# Fitting a nanobody to valyl-tRNA synthetase

The surface this nanobody covers is built around an exposed helix, with strands and loops on either side. It belongs to a sequence from Pseudomonadota annotated as valyl-tRNA synthetase, possibly a single domain of that protein. All structures and outcomes described here are computed predictions, and none has been measured experimentally.

Target sequence: MDISPMVPKDRKLIEGYGAEGFRIAGTLYAGSVLLMRDRVLEWDVTAMDELTIDRLEPLFGDASDLEILLLGCGLQGVLPPKELRLAVRERGPVLDSMDSGAACRTYNVLLAEERRVAAALILPRPETR

Starting nanobody: QWQLVESGGGLVQAGGSLRLSCTASGFTFSKNYMGWYRQTAGNEREWVAFILPSGRPLYADSVKGRFTISRDNAKNTVYLQMNSLKPEDTAVYYCATDLDGDVSGELYWGQGTPVTVSS

The predicted pose of the binder on its target:
């Protein structure tokens, strides 16, 4: 009985968010993150204009069967470029964007309903300078 | 003081339609998702449909193709159009929304509107 990094049934729930970071499964991540059901990856995207399909590739592993990819855009939601939305769709899920706080709340609710969801969360920071 | 008020439930024969409404007051939910859940006696509430902050709808498999969720942000109202109703759809229907700033997964609920589908 262990909490092995192999695909266990453990779920990584978001416990808090803010300008200081995302608290997930007891750990504070002080920057942007990619979040899957069983793991959290630090993410070096800090703003929507840095985002390309290549930056999302860790979410599309061989075993990926995602329905929806939530994109937390930071303080405010923006519509991603059509090309990015189509590229994500070609990998399987629908890309859905909103502010990062809304993405955190939505992720937890969808996960509780056992939907196949992942999240890419940009840190909701007032300034990037 | 904020609240959610459901309306539009009633008795309908199988194959019929109903439109439920849920109006929020005391807060603006344009940044919130809204959901419909339903509950039969002795069971946990089950999810029926979400409308995400983006406006994207999601449906439980049991209602996909028959139910349509929509929202009118100017009226702080979410709707559930229920078509081709079956006796299995009999339940109390609740609307729910997330609490701003709260990631616990806890939802704020209305009082519910009963729906009975008779055969």
């Amino acid at each position: 009985m262990d909490i092995s990094p192999m695909v266990p049934k453990d779920r990584k729930l978001i416990e808090g968010y803010g300008a200081e970071g995302f608290r997930i499964a007891g750990t504070l991540y002080a920057g942007s993150v990619l979040l899957m059901r069983d793991r959290v990856l630090e993410w070096d995207v800090t703003a929507m204009d840095e985002l390309t399909i290549d930056r999302l590739e860790p979410l599309f592993g061989d075993a990926s069967d995602l329905e929806i990819l939530l994109l937390g855009c930071g303080l405010q939601g923006v519509l991603p470029p059509k090309e990015l939305r189509l590229a994500v769709r070609e990998r399987g899920p629908v890309l859905d964007s909103m502010d990062s706080g809304a993405a955190c709340r939505t992720y937890n609710v969808l996960l509780a309903e056992e939907r196949r969801v992942a999240a890419a969360l940009i840190l909701p920071r007032p300034e990037t300078r | 003081q904020w609240q959610l008020v459901e309306s539009g439930g009633g008795l309908v024969q199988a194959g019929g339609s109903l439109r439920l409404s849920c109006t929020a007051s005391g807060f603006t939910f344009s940044k919130n998702y809204m959901g419909w859940y339903r509950q039969t006696a002795g069971n946990e509430r089950e999810w029926v449909a979400f409308i995400l902050p983006s406006g994207r709808p999601l449906y439980a498999d049991s209602v996909k193709g028959r139910f349509t969720i929509s929202r009118d942000n100017a009226k702080n109202t979410v709707y559930l159009q229920m078509n081709s109703l079956k006796p299995e759809d009999t339940a109390v229907y609740y609307c729910a929304t997330d609490l701003d700033g709260d990631v616990s997964g806890e939802l704020y609920w209305g009082q519910g509107t009963p729906v009975t589908v008779s055969s």

Residues are numbered sequentially along each chain, without an antibody numbering scheme. The target helix presents hydrophobic V109 and L110 between charged R105 and E113. One flank carries I68, V94, D96 and M98, and the other carries E15 and Y17. Of the nanobody's binding loops, CDR1 meets the helix, CDR2 spans the helix and the D96 flank, and CDR3 reaches toward Y17. Each variant is made from the current lead, the best design so far, and compared with it.

## CDR2 and the flank around target D96

L58V ranks far lower than the starting design. Binder L58 rests against target L110, and with valine in its place no reliable binding arrangement emerges. Both residues are hydrophobic, but valine is shorter and branches closer to the backbone, so it probably cannot reach the same surface.

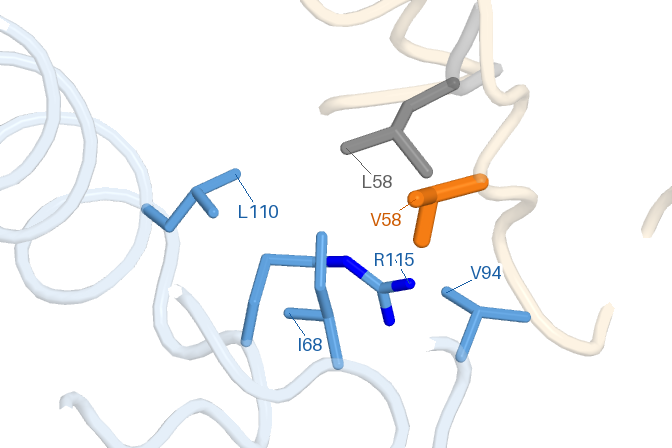
L58V is shown near target I68, V94, L110 and R115, with the old side chain in gray, the new one in orange and target residues in blue. Throughout, dashed lines are the polar contacts of just the one model drawn; only those that persist from model to model count as bonds in the text.

R56M brings a large predicted loss. Binder R56 lies against target V94 and D96 and forms a salt bridge with D96, whereas the methionine variant cannot be placed with confidence. Methionine keeps a long, flexible side chain but has no charge, which suggests that the arginine's charged tip matters.

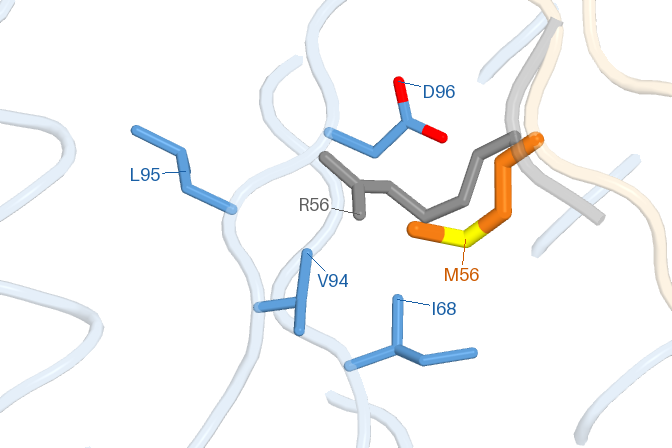
R56M is shown with target I68, V94, L95 and D96.

With P53K, the modelled interface deteriorates sharply. Binder P53 sits against target M98, and the substitution leaves the nanobody's position uncertain. A long, charged lysine may be hard to accommodate beside this nonpolar side chain. The starting design remains the current lead.

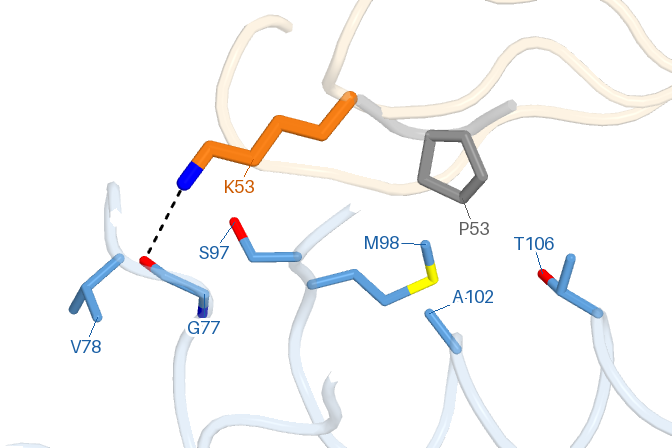
P53K is shown among target residues including S97, M98, A102 and T106.

## Around R105 and T106 of the target helix

D98N, in CDR3, ranks higher and becomes the current lead. Binder D98 lies against target R105 and forms a salt bridge with it, while asparagine keeps the contact without the charge pairing. Elsewhere, binder N32 gains a hydrogen bond to R105 and binder V103 reaches target C104, although binder R56 loses its packing against target D96. A neutral residue may let the loops settle better around the helix, outweighing the lost salt bridge.

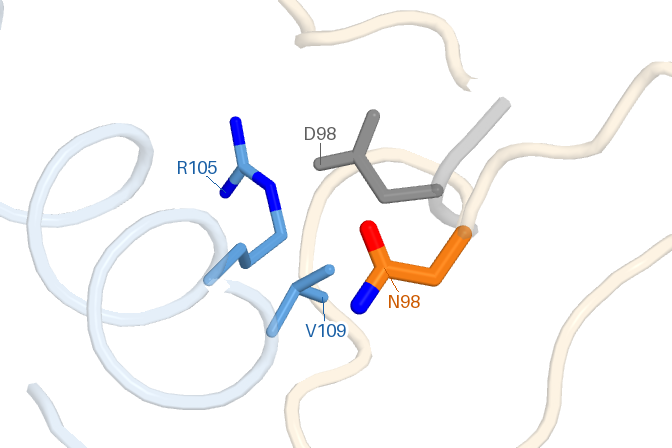
D98N is shown beside target R105 and V109.

L52D, in CDR2, gives a large predicted loss. Binder L52 only grazes target I68, L70, D96 and T106, yet the aspartate variant yields no dependable complex. The likely difficulty is a negative charge placed among hydrophobic residues and close to acidic D96. Even a position with little direct contact can restrict the chemistry it accepts.

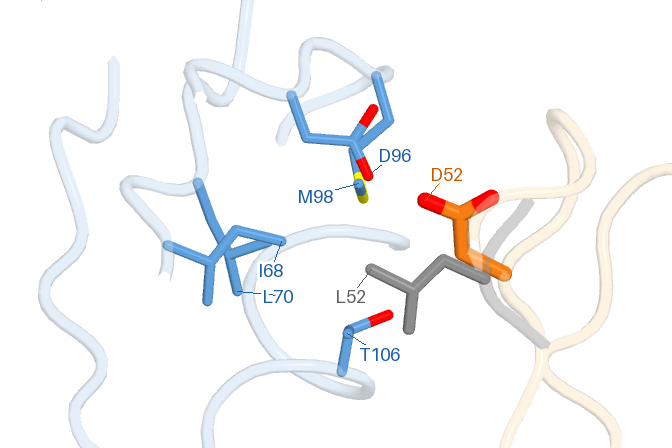
L52D is shown with the variant laid onto the earlier design's pose, near target I68, L70, D96 and T106.

N98W ranks far below the current lead. Binder N98 fits against target R105, but with tryptophan the binding geometry is no longer well defined. Since both aspartate and asparagine are accommodated here, the bulk of the indole ring is a plausible cause.

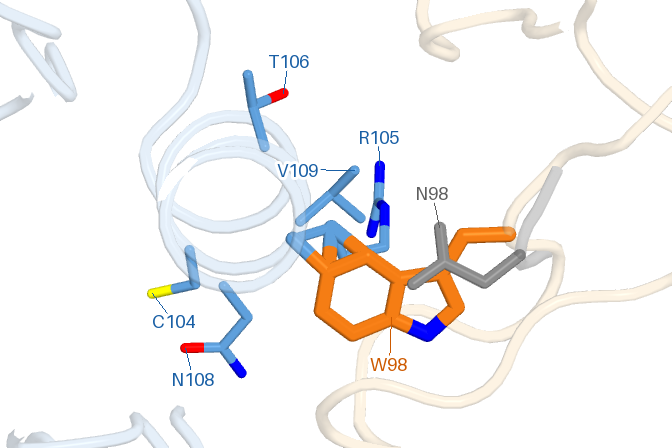
N98W is shown with target C104, R105, T106, N108 and V109.

## The binding loops across the helix and its flanks

The modelled interface deteriorates greatly with D102Y, in CDR3. Binder D102 has no consistent partner on the target, and the tyrosine merely brushes target R105. These contacts do not explain so large an effect.

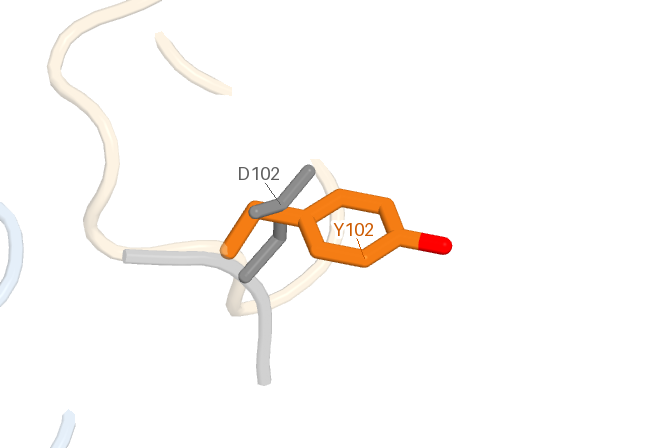
D102Y is shown with no target residue close enough to be drawn.

R56Y/N98D ranks lower. Binder Y56 keeps the contact with target V94 and adds I68, but gives up the salt bridge to D96. Binder D98 restores the salt bridge to target R105. Either substitution could contribute to the loss: one removes the charge that R56M also removes, and the other reverses a favorable change. The current lead keeps R56 and N98.

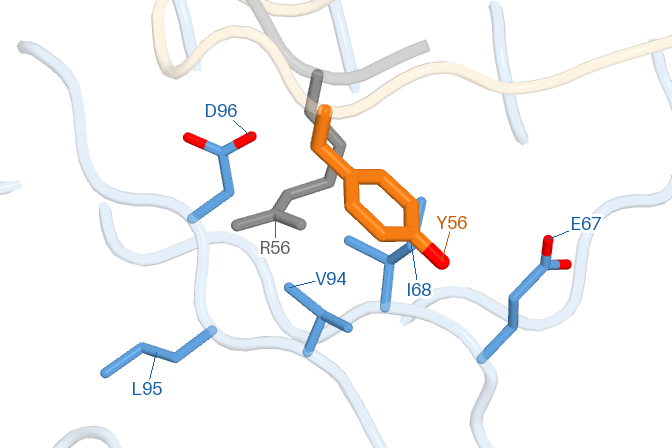
R56Y is shown with target E67, I68, V94, L95 and D96.

K31W, in CDR1, produces a large predicted loss. Binder K31 lightly touches target A102 and R105, whereas the tryptophan skims D99 and the nanobody shifts on the target. The backbone of binder Y59 loses a hydrogen bond to target R115, and binder V103 loses contact with target C104. The large ring appears to disturb distant parts of the interface while adding little of its own.

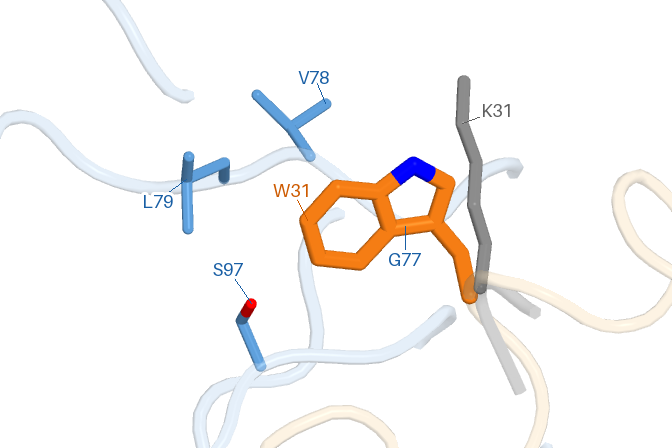
K31W is shown with the old binder laid onto the new pose, near target G77, V78, L79 and S97.

F50W/Y59F/G101N ranks below the current lead. In CDR2, F50 covers target V109 and L110 while W50 retains only V109, and F59 preserves the backbone hydrogen bond to target R115. In CDR3, N101 turns a glancing contact with target Y17 into packing and hydrogen bonding. Binder L58 also gains target I68, but framework W47 loses R115. A poorer fit around L110 and R115 may outweigh the additions, though the substitutions cannot be judged separately.

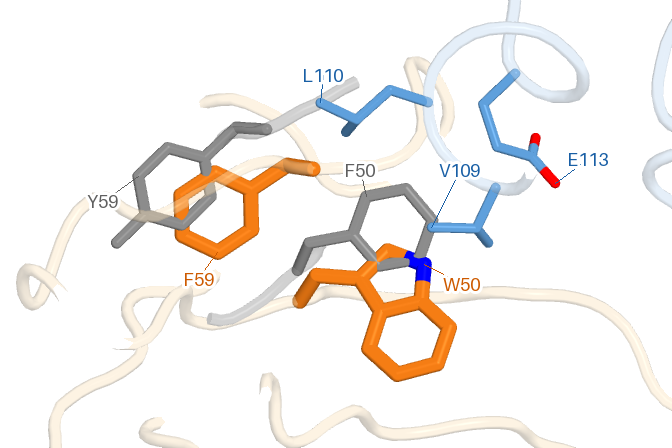
F50W and Y59F are shown with target V109, L110 and E113.

L52Y/L58P leads to a steep predicted loss. In the current lead, binder L52 sits loosely near target I68, L70, D96 and T106, and binder L58 meets target L110. The variant has no convincing placement. Tyrosine may crowd the interface, while proline shortens the side chain and constrains the backbone, so either could be responsible.

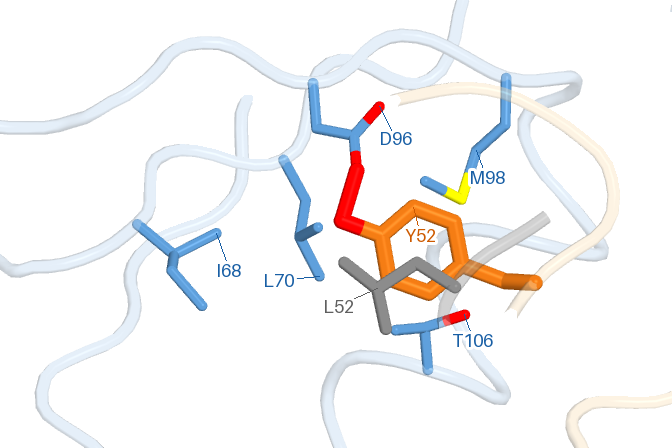
L52Y is shown with target I68, L70, D96, M98 and T106.

## The helix face at target V109 and L110

With Y33L/P53A, the modelled interface improves, and both substitutions pass into the current lead. In CDR1, leucine maintains the tyrosine's contact with target V109, while in CDR2, alanine gives up the proline's contact with target M98. Framework Y37 now lies against target E113 and hydrogen-bonds to it. Binder R56 regains its packing against target D96, and binder N98 loses its packing against target R105. Smaller side chains may allow the framework to sit closer, but neither substitution can be credited alone.

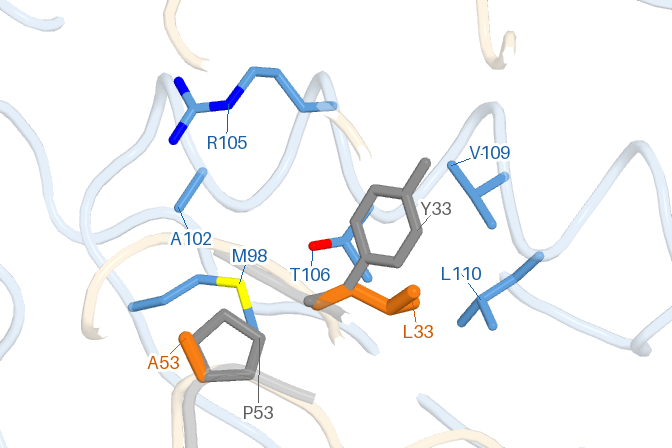
Y33L and P53A are shown among target residues including M98, T106, V109 and L110.

L33D/S104H ranks far lower. Binder L33 contacts target V109, and S104, in CDR3, only just reaches target N108. After the substitutions, the model cannot settle on a bound arrangement. A carboxylate facing hydrophobic V109 is a reasonable suspect, although the larger histidine may also contribute.

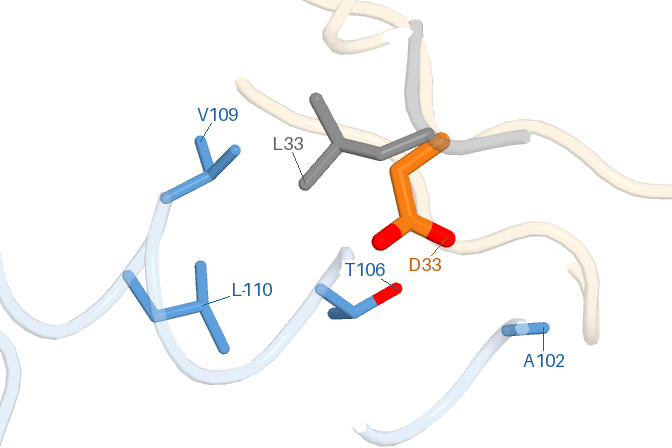
L33D is shown with the variant laid onto the earlier design's pose, near target A102, T106, V109 and L110.

L52F results in a predicted loss. Binder L52 now rests against target T106, whereas phenylalanine reaches I68, D96 and L110. Binder L58 loses its own contact with L110, and binder R56 comes close to target R89, another positive charge. The ring seems to make its contacts at the expense of its neighbors, and the current lead keeps leucine.

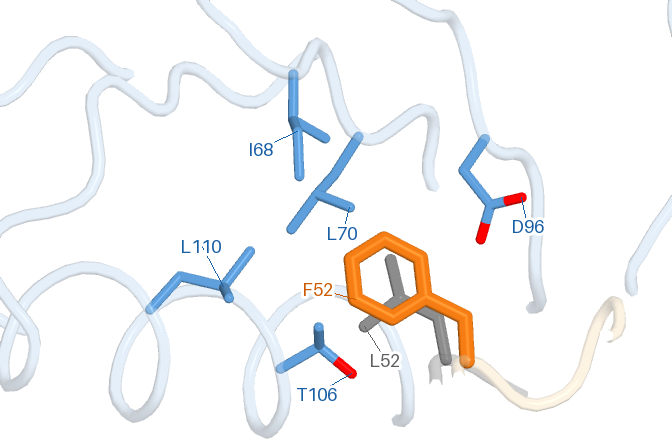
L52F is shown with target I68, L70, D96, T106 and L110.

## CDR3 and the surface around target N108

A53P/L99Q/G105L delivers a predicted gain and becomes the current lead. Binder P53 recovers the contact with target M98, and Q99, like the leucine it replaces, only grazes target R105. Binder L105 lies against target N108 and A112, where glycine offers only faint contact with N108 and V109. Binder L107 loses its contact with V109. Added packing at positions 53 and 105 could explain the gain, but this variant does not separate the effects.

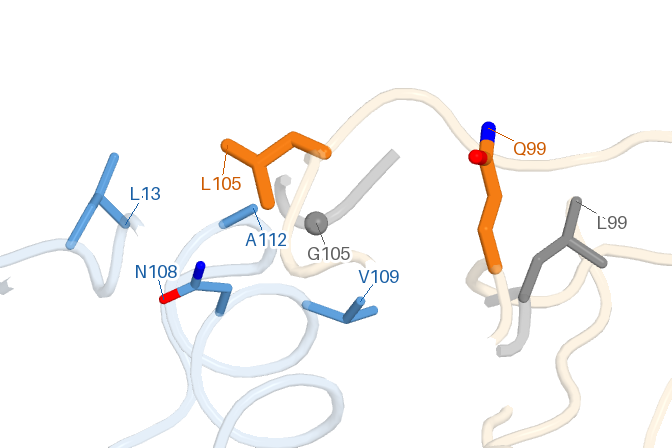
G105L and L99Q are shown with target L13, N108, V109 and A112.

F50T/D100Y/V103T ranks about level with the current lead and is not carried forward. Binder T50 loses target V109 and L110 but stays against E113 and adds a hydrogen bond to it. Binder Y100 meets target R105, where D100 has no stable contact. Binder T103 keeps most of the valine's contacts and hydrogen-bonds to the backbone of target I14 and E15. Elsewhere, binder N98 regains target R105 and binder L52 loses target T106. Gains along CDR3 may offset reduced hydrophobic coverage of the helix.

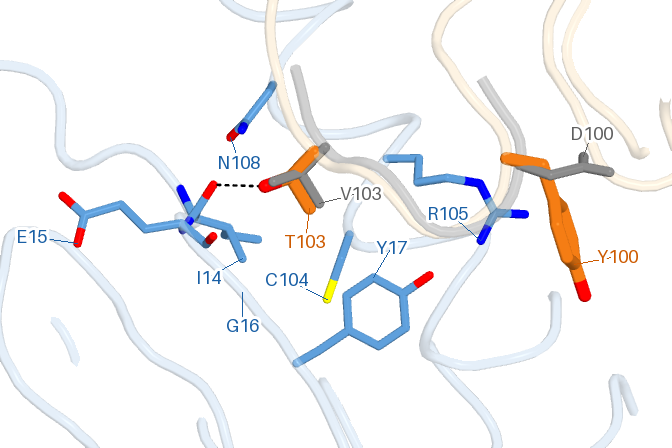
V103T and D100Y are shown among target residues including I14, E15, Y17, R105 and N108.

L105A leaves the ranking essentially unchanged, and the current lead keeps L105. Alanine retains the contact with target N108 but falls short of A112. Binder L107 regains target V109, while binder V103 loses target R105. The leucine's extra reach therefore appears dispensable, a reason for caution in attributing the earlier gain to the A112 contact.

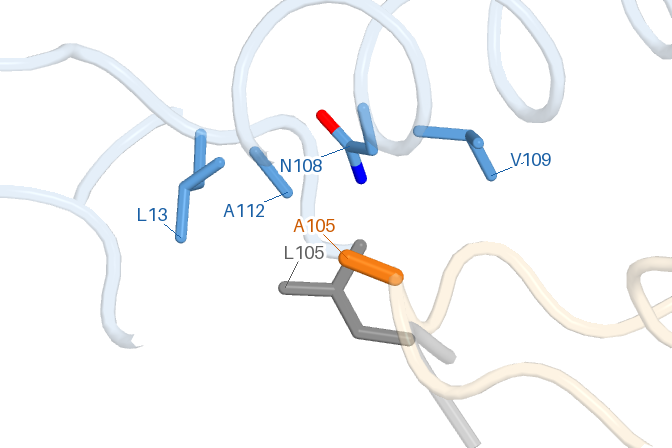
L105A is shown with target L13, N108, V109 and A112.

## The whole interface

The best design overall carries Y33L/D98N/L99Q/G105L, with position 53 back at its original proline. It ranks far higher than the starting design, and its interface is predicted with confidence.

Final nanobody: QWQLVESGGGLVQAGGSLRLSCTASGFTFSKNLMGWYRQTAGNEREWVAFILPSGRPLYADSVKGRFTISRDNAKNTVYLQMNSLKPEDTAVYYCATNQDGDVSLELYWGQGTPVTVSS

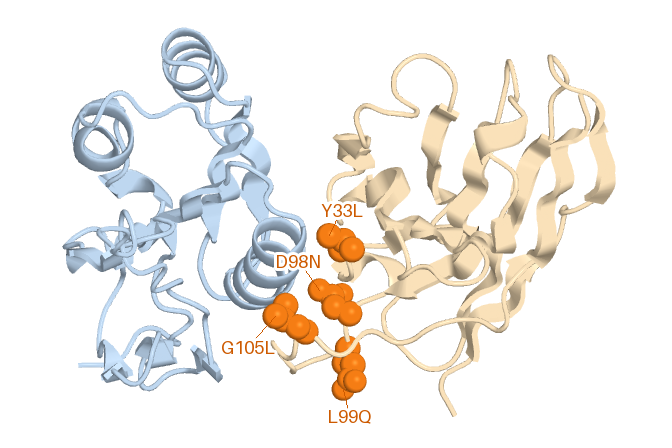
The final complex is shown with the target in pale blue, the binder in pale orange and the side chains that differ from the start as orange spheres.

The predictions favor a binder that covers target T106, V109 and L110 with well-fitted hydrophobic side chains, here L33, F50, L52 and L58. Size appears to matter in both directions, since valine at 58 and phenylalanine at 52 each rank below leucine. Beside this core, the predictions favor positively charged R56 opposite target D96, accompanied by a hydrogen bond from binder S54, and a compact proline or alanine at 53. Framework Y37 meets target E113 and W47 covers E113 and R115, though neither position is varied.

In CDR3, the predictions favor a small, neutral, polar residue at 98, where the final asparagine hydrogen-bonds to the backbone of target R105 and touches V109. Binder V103 spans the helix and the Y17 flank while its backbone bonds to target N108. Threonine makes similar contacts there, and position 105 accepts either leucine or alanine.

The changes to avoid, according to these predictions, are acidic residues in the hydrophobic core, lysine at binder position 53, removal of the charge at 56, and large aromatic rings at 31, 98 or 102. A new contact at the edge is most likely to help when the fit across the helix and the pairing with target D96 stay intact.